# Nanobody mutations against a Halobacillus cystatin-like fold lipoprotein

Target, a cystatin-like fold lipoprotein from an unclassified Halobacillus (possibly one domain of it): MKKWLVLVLLGALALGACSPSYDQEIEEVIEKENKSLQEPGVKKDIETLEREDAQIAVYEDGKYIKIAYMIRSDHEADSLYESSDNGYEINASNDLKKQLNSMEPDYTENMEDS

Starting nanobody, numbered sequentially: QVQLQESGGGLVQAGGSLRLSCAASGRSISTYGMGWFRQAPGKEREFVATVNANGGMTVYADFVKGRFTLSRDNAKNMVYLQMNSLKPEDTAVYYCGASESPDPVDDEDEVDYWGQGTQVTVSS

Folding the sequences together gives this model.
Amino acid sequence: MKKWLVLVLLGALALGACSPSYDQEIEEVIEKENKSLQEPGVKKDIETLEREDAQIAVYEDGKYIKIAYMIRSDHEADSLYESSDNGYEINASNDLKKQLNSMEPDYTENMEDS
Amino acid sequence: QVQLQESGGGLVQAGGSLRLSCAASGRSISTYGMGWFRQAPGKEREFVATVNANGGMTVYADFVKGRFTLSRDNAKNMVYLQMNSLKPEDTAVYYCGASESPDPVDDEDEVDYWGQGTQVTVSS
């Protein structure tokens, strides 16, 4: 069935700067966040986090990914992920969070001010 | 049993920054959800920010609007609240709270242990 669309999506929509696509990395992070959302006792108004509903920032060519989203109507959750040999894992380092606050991300998605 | 002690409050000008610390003793907080709450004079105590036990999910009240960053260091048994772009309406006593559940704690009724509070005063 309609396999041509897959090739177009690899296209190349983007870019004057040959920026890499972070789609696979972002999808992994969203999947892992959804596993956290399903833990017992997590209070949420959403069944699952959809990528379009997350503010996403990618740093250092995919080494760090921050996401933020409305977990309940007046509460915003955020999470920081770091790439390692085993894929993306939660990073809660205070020093890293401070460092990232002063950096320009390589890629952003769904940001209100981007 | 867990004892919590806040520090880092004080007087700061609008637009300024403060870093609050919550030192836990008695037991490790590594399996506890942790949170910050605040109470202005004449008002109910309200949720500010919370973080789950492993530090992976942080949840903020909407009024924070990216101005505060919550983190934890389980090895040091500490929780921190970095407060930037402070406004006079942020003036309050800030309390650290702990829940025996590892989940984010955004409701004061879920808090099992409270600190003594630290005063933050933001002048205009």

All structures and binding outcomes here are computed predictions, not measurements.

## Candidate 1: Asn54Asp, Met57Ser, Asp103Gly

What happens when the starting binder takes two mutations in CDR2 and one in CDR3?

Result: It is predicted to bind much more weakly, with no reliable pose. In the starting design, Asn54 grazes target Ala92, Met57 rests against the target's helical Ser36 and Leu37, and Asp103 lies against target Gly41, near the like-charged Glu39. Serine may be too small to cover the helix, though no mutation is tested alone.

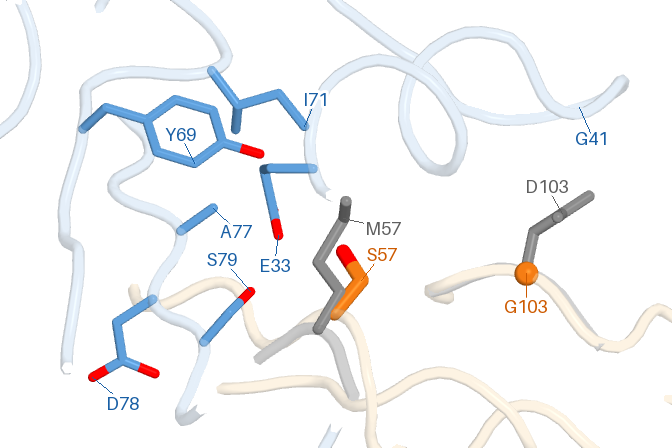
Met57Ser and Asp103Gly, overlaid on the earlier pose near target Glu33, Gly41 and Ser79, with old side chains gray, new ones orange and target residues blue. Here and below, any dashes link polar atoms that lie close in one sampled model; the text goes by what most predictions agree on, which may be fewer bonds.

## Candidate 2: Val59Gly, Asp103Val, Asp106Gln

How does the starting design respond to losing a CDR2 side chain and two CDR3 charges?

Result: The mutations are predicted to destabilize the complex, leaving its geometry uncertain. The binder's Val59 nestles against target Ile71, His75 and Ala77, while its Asp106 forms salt bridges with target Lys43 and Arg72. Glycine offers no side chain to pack and glutamine no charge to pair, so either could outweigh removing the acid at 103.

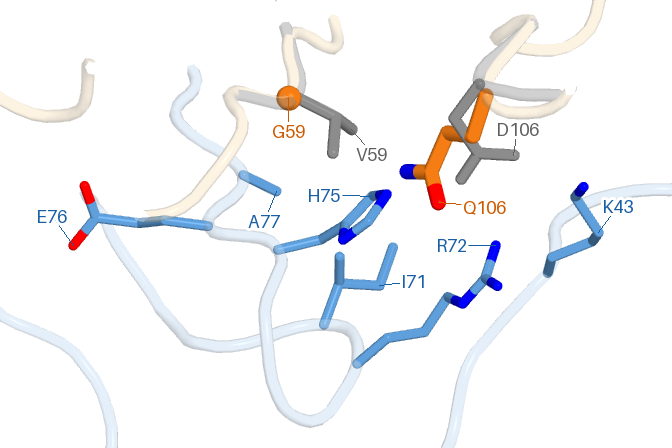
Asp106Gln and Val59Gly, overlaid on the earlier pose beside target Lys43, Ile71, Arg72 and His75.

## Candidate 3: Asn54Asp, Val59Leu

What do an added acid and a slightly longer hydrophobic side chain do in CDR2?

Result: Much weaker binding is predicted, without a dependable pose. Leucine may fit the target's strands less well than the compact Val59. However, Asn54Asp also appears in candidate 1, so the acid is an equally fair suspect.

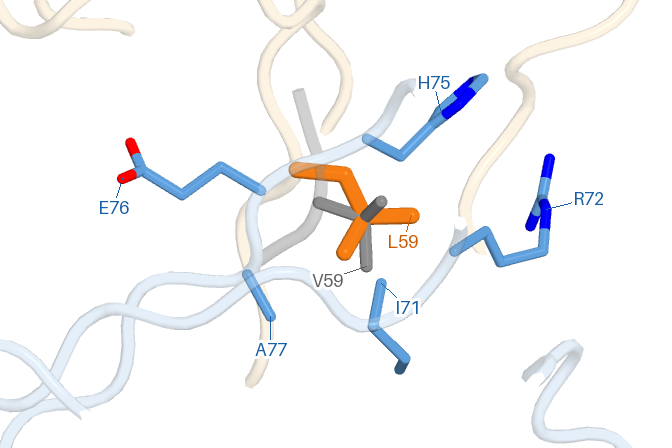
Val59Leu with target Ile71, His75 and Ala77.

## Candidate 4: Gly56Val, Val59Tyr, Asp103Thr

How do two larger CDR2 residues fare alongside a neutral one in CDR3?

Result: They are predicted to destabilize the complex greatly, and no pose is trustworthy. The backbone of binder Gly56 hydrogen-bonds to target Ser79, an arrangement that valine could distort. Tyrosine may also crowd the space Val59 fills. The starting design remains the best so far.

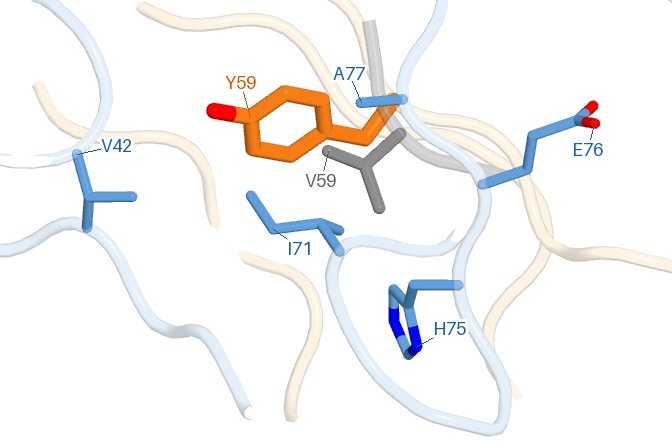
Val59Tyr with target Val42, Ile71, His75 and Ala77.

## Candidate 5: Gly55Ser, Met57Ile, Asp103Gly

What follows from adding a hydroxyl and a branched side chain to CDR2 while removing an acid from CDR3?

Result: This candidate is predicted to bind much more tightly and becomes the best design so far, with all three mutations carried forward. Where Gly55 only skimmed target Ile90, Ala92 and Lys97, Ser55 hydrogen-bonds to target Glu39, as does binder Asn52. Ile57 keeps methionine's contact with target Ser36, though not with Leu37. Gly103 sits lightly by the target loop, presumably relieving repulsion from Glu39.

The binder's Gly56 loses its bond to target Ser79, but its framework gains a backbone bond to target Ala92 and packing against Asn94. No single mutation can take the credit.

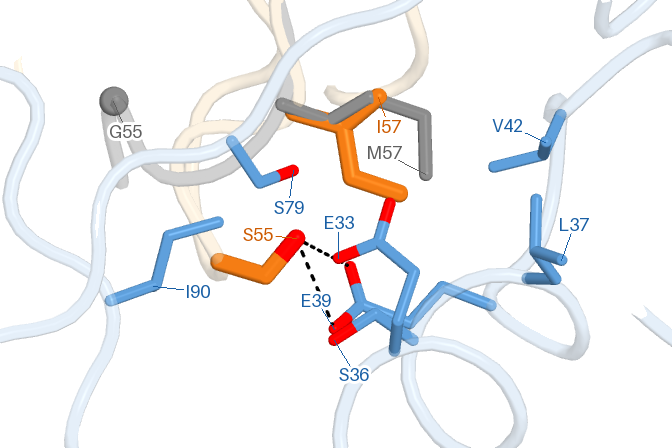
Met57Ile and Gly55Ser with target Ser36, Leu37, Glu39 and Ile90.

## Candidate 6: Gly56Glu, Ser101Asn, Pro104Ile

How does this design respond to a CDR2 acid and two CDR3 substitutions?

Result: It is predicted to bind more weakly, despite new contacts. Glu56 reaches further than glycine, lying against target Ile90 and Ala92 and hydrogen-bonding to the latter's backbone. Asn101 brushes target Gly41, where serine had no lasting contact. Ile104 trades proline's packing on target Val42 for a backbone bond with Gly41. Meanwhile, binder Asn52 and Ser55 both lose their bonds to target Glu39, which may offset these gains.

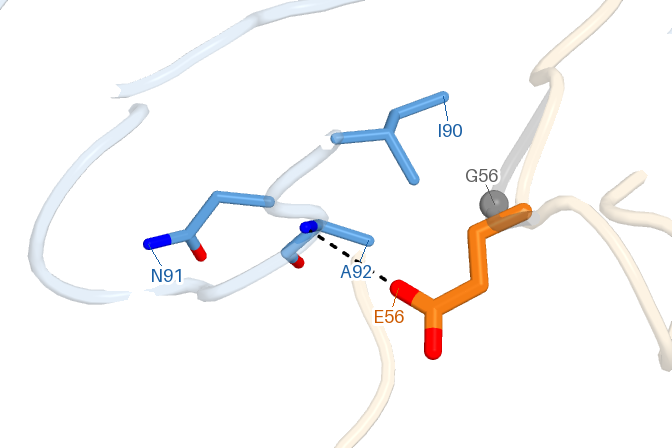
Gly56Glu with target Ile90, Asn91 and Ala92.

## Candidate 7: Ser55Phe, Ile57Thr, Thr58Tyr

What is the effect of two aromatic rings and a polar residue at 57 in CDR2?

Result: The complex is predicted to be strongly destabilized, with no clear placement for the binder. Phenylalanine cannot reproduce Ser55's bond to target Glu39, and threonine offers the helix less hydrophobic surface than Ile57. Thr58 pairs its backbone with target Asp78, which a bulky tyrosine might disturb.

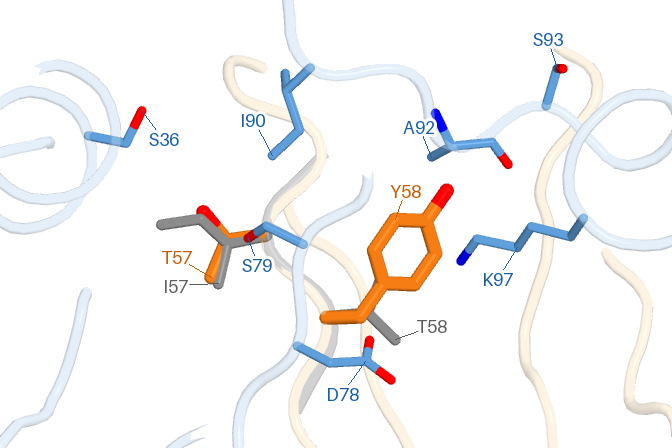
Ile57Thr and Thr58Tyr, overlaid on the earlier pose near target Ser36, Asp78 and Lys97.

## Candidate 8: Ser55Asp, Thr58Val, Gly103Lys

What happens with an acid and a valine in CDR2 and a base in CDR3?

Result: The model predicts much weaker binding and settles on no pose. Asp55 would put a negative charge where serine bonds to target Glu39. Valine keeps Thr58's shape but lacks its hydroxyl. Lys103 might be expected to complement Glu39, but any such benefit is not apparent in this combination.

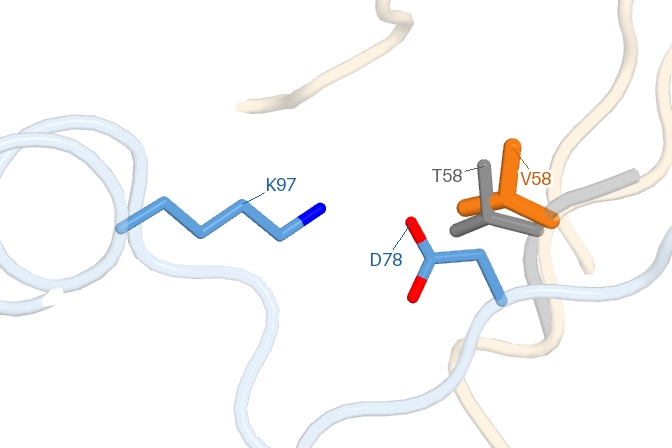
Thr58Val with target Asp78 and Lys97.

## Candidate 9: Ile57Val, Val59Ala, Asp106Phe

How does trimming two CDR2 side chains combine with an aromatic residue in CDR3?

Result: Together they are predicted to destabilize the complex severely, leaving the pose unresolved. The shorter side chains probably cover less of the target's helix and strands, and phenylalanine cannot replace Asp106's salt bridges to target Lys43 and Arg72.

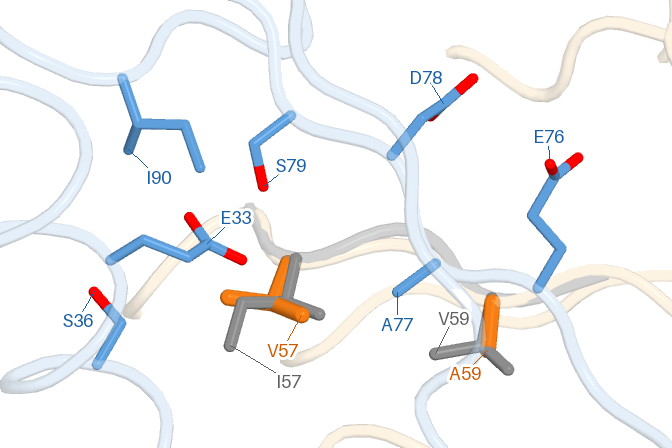
Ile57Val and Val59Ala, overlaid on the earlier pose near target Ser36 and Ala77.

## Candidate 10: Gly56Met, Ile57Tyr, Asp107Glu

What if three binder side chains grow, two in CDR2 and one in CDR3?

Result: Binding is predicted to be far weaker, and no convincing pose emerges. Gly56 lies close to target Ile90 and Ala92, and Ile57 meets target Ser36, so extra bulk may crowd this region. Asp107 only brushes target Lys43, and glutamate preserves its charge, making that mutation a less likely cause.

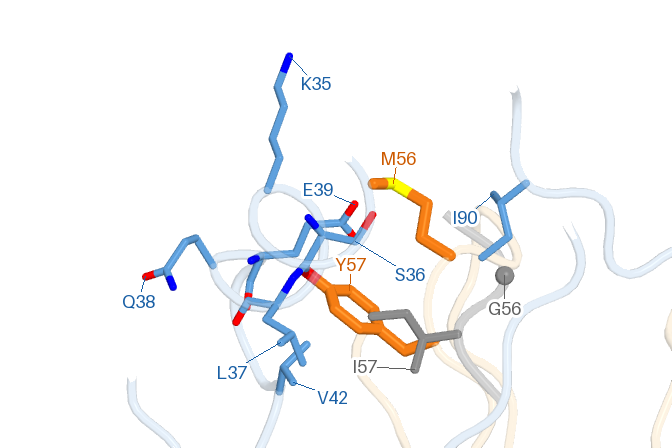
Ile57Tyr and Gly56Met, overlaid on the earlier pose near target Ser36, Leu37 and Ile90.

## Candidate 11: Ser55Gly, Pro104Ile

What comes of restoring the original CDR2 glycine and replacing a CDR3 proline?

Result: The pair is predicted to stabilize the complex, and both mutations carry forward into the new best design so far. Pro104 rested on target Val42; Ile104 lies against both Val42 and Lys43 and forms a backbone hydrogen bond with target Gly41. Unlike proline, isoleucine has a backbone NH to donate, which may explain that bond.

Binder Ile57 extends its packing to target Leu37 and Val42, although positions 52 and 55 lose their bonds to target Glu39. Candidate 6 also has Ile104 and loses those bonds, so its weaker predicted binding may reflect its other mutations or its retained Ser55.

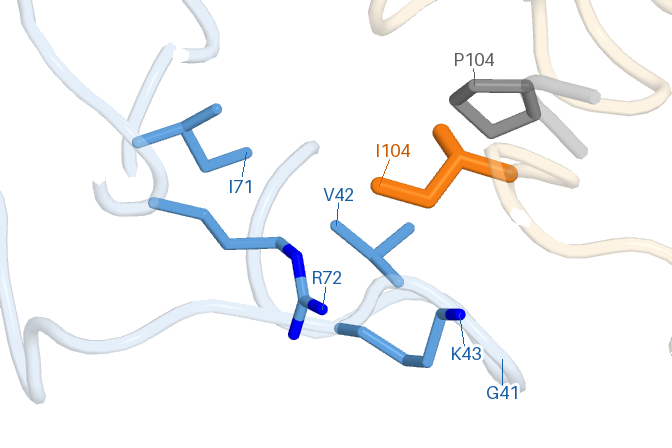
Pro104Ile with target Gly41, Val42 and Lys43.

## Candidate 12: Val59Lys, Asp106Gly, Asp107Leu

How does this design handle gaining a CDR2 base and losing two CDR3 acids?

Result: It is predicted to bind much more weakly, with no credible pose. Lysine would bring charge to the partly hydrophobic patch under Val59. Glycine removes the carboxylate through which Asp106 engages target Lys43 and Arg72, and Leu107 removes another acid near Lys43.

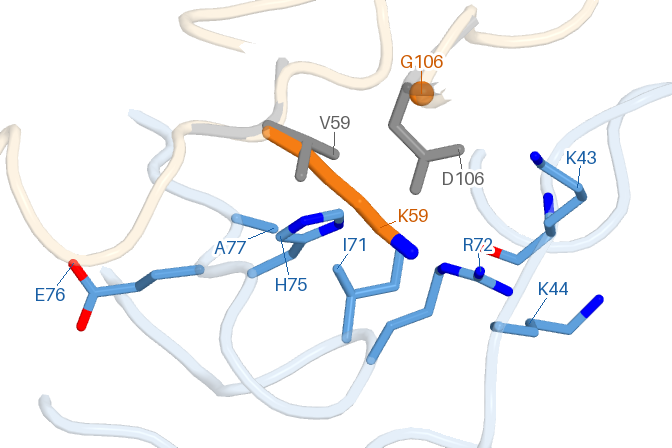
Asp106Gly and Val59Lys, overlaid on the earlier pose beside target Lys43, Ile71, Arg72 and His75.

## Candidate 13: Thr58Ile, Glu110Gly

What do isoleucine in CDR2 and glycine late in CDR3 do?

Result: A large destabilization is predicted, and the binder's position is uncertain. Losing Glu110's salt bridge to target Lys43 is a plausible cause. Isoleucine could in principle keep Thr58's backbone bond with target Asp78, so that contact does not explain the outcome.

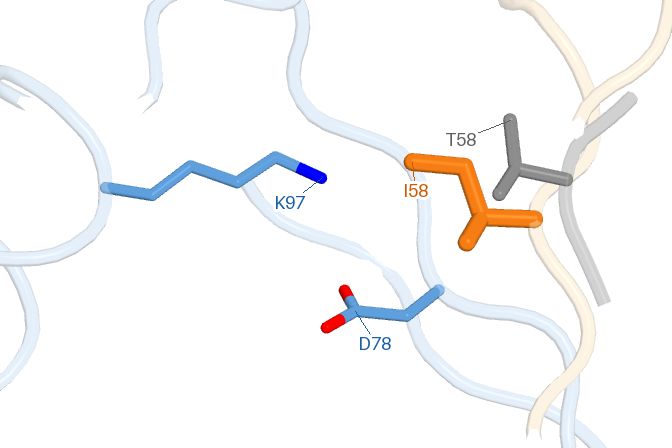
Thr58Ile with target Asp78 and Lys97.

## Candidate 14: Gly56Ser, Val59Phe, Pro102Trp

What is the effect of serine and phenylalanine in CDR2 with tryptophan in CDR3?

Result: Predicted binding is much weaker, with no well-defined pose. Binder Pro102 sits against target Pro40, Val59 against the target strands, and Gly56 near target Ser36, Ser79 and Ile90. Each replacement is larger, so crowding at any of these sites is possible.

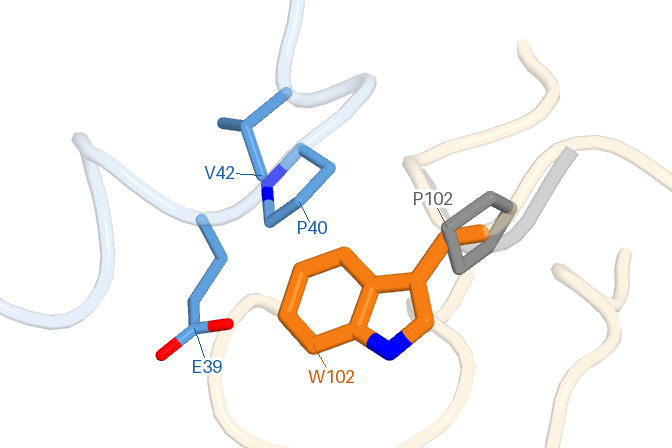
Pro102Trp, overlaid on the earlier pose beside target Glu39, Pro40 and Val42.

## Candidate 15: Gly55Leu, Asp106Ser

How do leucine in CDR2 and serine in CDR3 fare?

Result: They are predicted to destabilize the complex greatly, and no pose is reliable. Serine might mimic Asp106's hydrogen bond to target His75, but not its salt bridges. Leucine may also be too large where Gly55 just skims target Ile90.

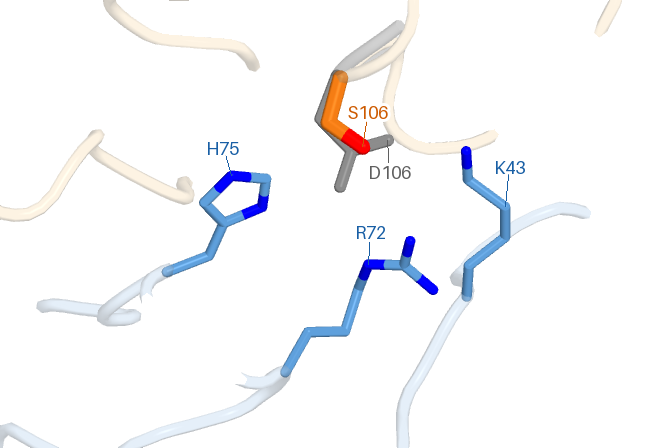
Asp106Ser, overlaid on the earlier pose beside target Lys43, Arg72 and His75.

## Candidate 16: Ile57Met, Gly103Tyr, Ile104Gly

What happens when methionine returns to CDR2 and the bulk in CDR3 moves back one position?

Result: The candidate is predicted to bind far more weakly, in a shifted pose. Tyr103 lies along target Glu39, Pro40 and Gly41, more closely than glycine did. However, Gly104 loses isoleucine's backbone bond and packing, Met57 only grazes the target, and binder Val59 parts from target Ile71. The new aromatic contact apparently cannot compensate.

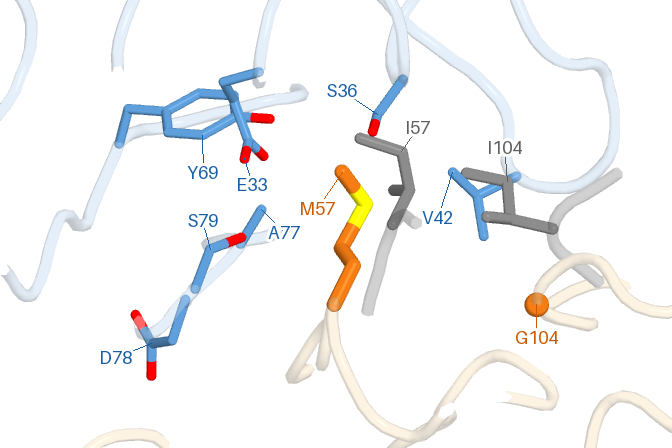
Ile57Met and Ile104Gly with target Ser36, Val42 and Ala77.

## Candidate 17: Gly103Leu, Asp106Arg

What follows from adding leucine and reversing a charge in CDR3?

Result: The complex is predicted to be much less stable, with no settled pose. Arg106 would face the positive target Lys43 and Arg72, probably turning attraction into repulsion. Leu103 adds bulk where glycine only brushes the target loop.

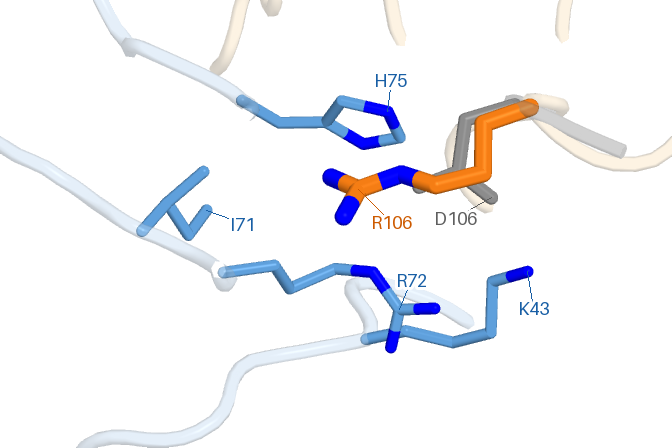
Asp106Arg, overlaid on the earlier pose beside target Lys43, Arg72 and His75.

## Candidate 18: Gly103Tyr, Asp106Phe

How do aromatic rings fare at those same CDR3 positions?

Result: Much weaker binding is predicted, and the pose is undetermined. Candidate 16 suggests that Tyr103 can lie along the target loop, so suspicion falls more on the loss of Asp106's salt bridges, though neither mutation is isolated.

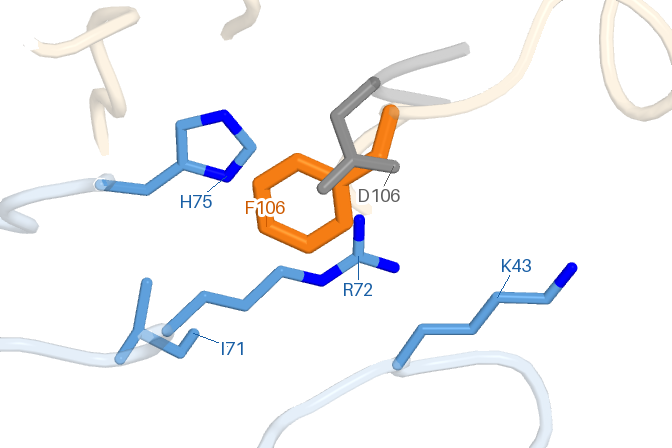
Asp106Phe with target Lys43, Ile71, Arg72 and His75.

## What this target wants from a binder

The best design overall is candidate 11, which differs from the start by Met57Ile, Asp103Gly and Pro104Ile. It has a confidently modelled interface and is predicted to bind much more tightly than the starting nanobody.

Final sequence: QVQLQESGGGLVQAGGSLRLSCAASGRSISTYGMGWFRQAPGKEREFVATVNANGGITVYADFVKGRFTLSRDNAKNMVYLQMNSLKPEDTAVYYCGASESPGIVDDEDEVDYWGQGTQVTVSS

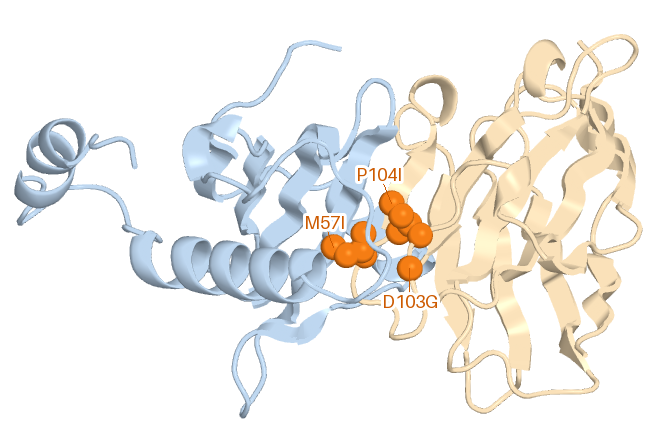
The final complex, with the target pale blue, the binder pale orange and side chains that differ from the start as orange spheres.

The predictions favor backbone pairing of binder Thr58, Tyr60 and Asp62 with target Asp78, Glu76 and Asp74. Beside this, they favor branched hydrophobic side chains: Ile57 against target Ser36, Leu37 and Val42, and Val59 against target Ile71, His75 and Ala77. The framework adds Phe47 against target His75, and Thr69, Gln82 and Asn84 around target Asn94.

In CDR3, they favor Pro102 against target Pro40, glycine at 103, and Ile104 bonding to the backbone of target Gly41. The acidic Asp106 complements target Lys43 and Arg72, while Glu110 also pairs with Lys43.

The predictions disfavor acids near target Glu39, bulk at binder positions 55 and 56, and replacing Thr58, Val59 or Asp106. Because every candidate combines mutations, these preferences are inferences from recurring patterns.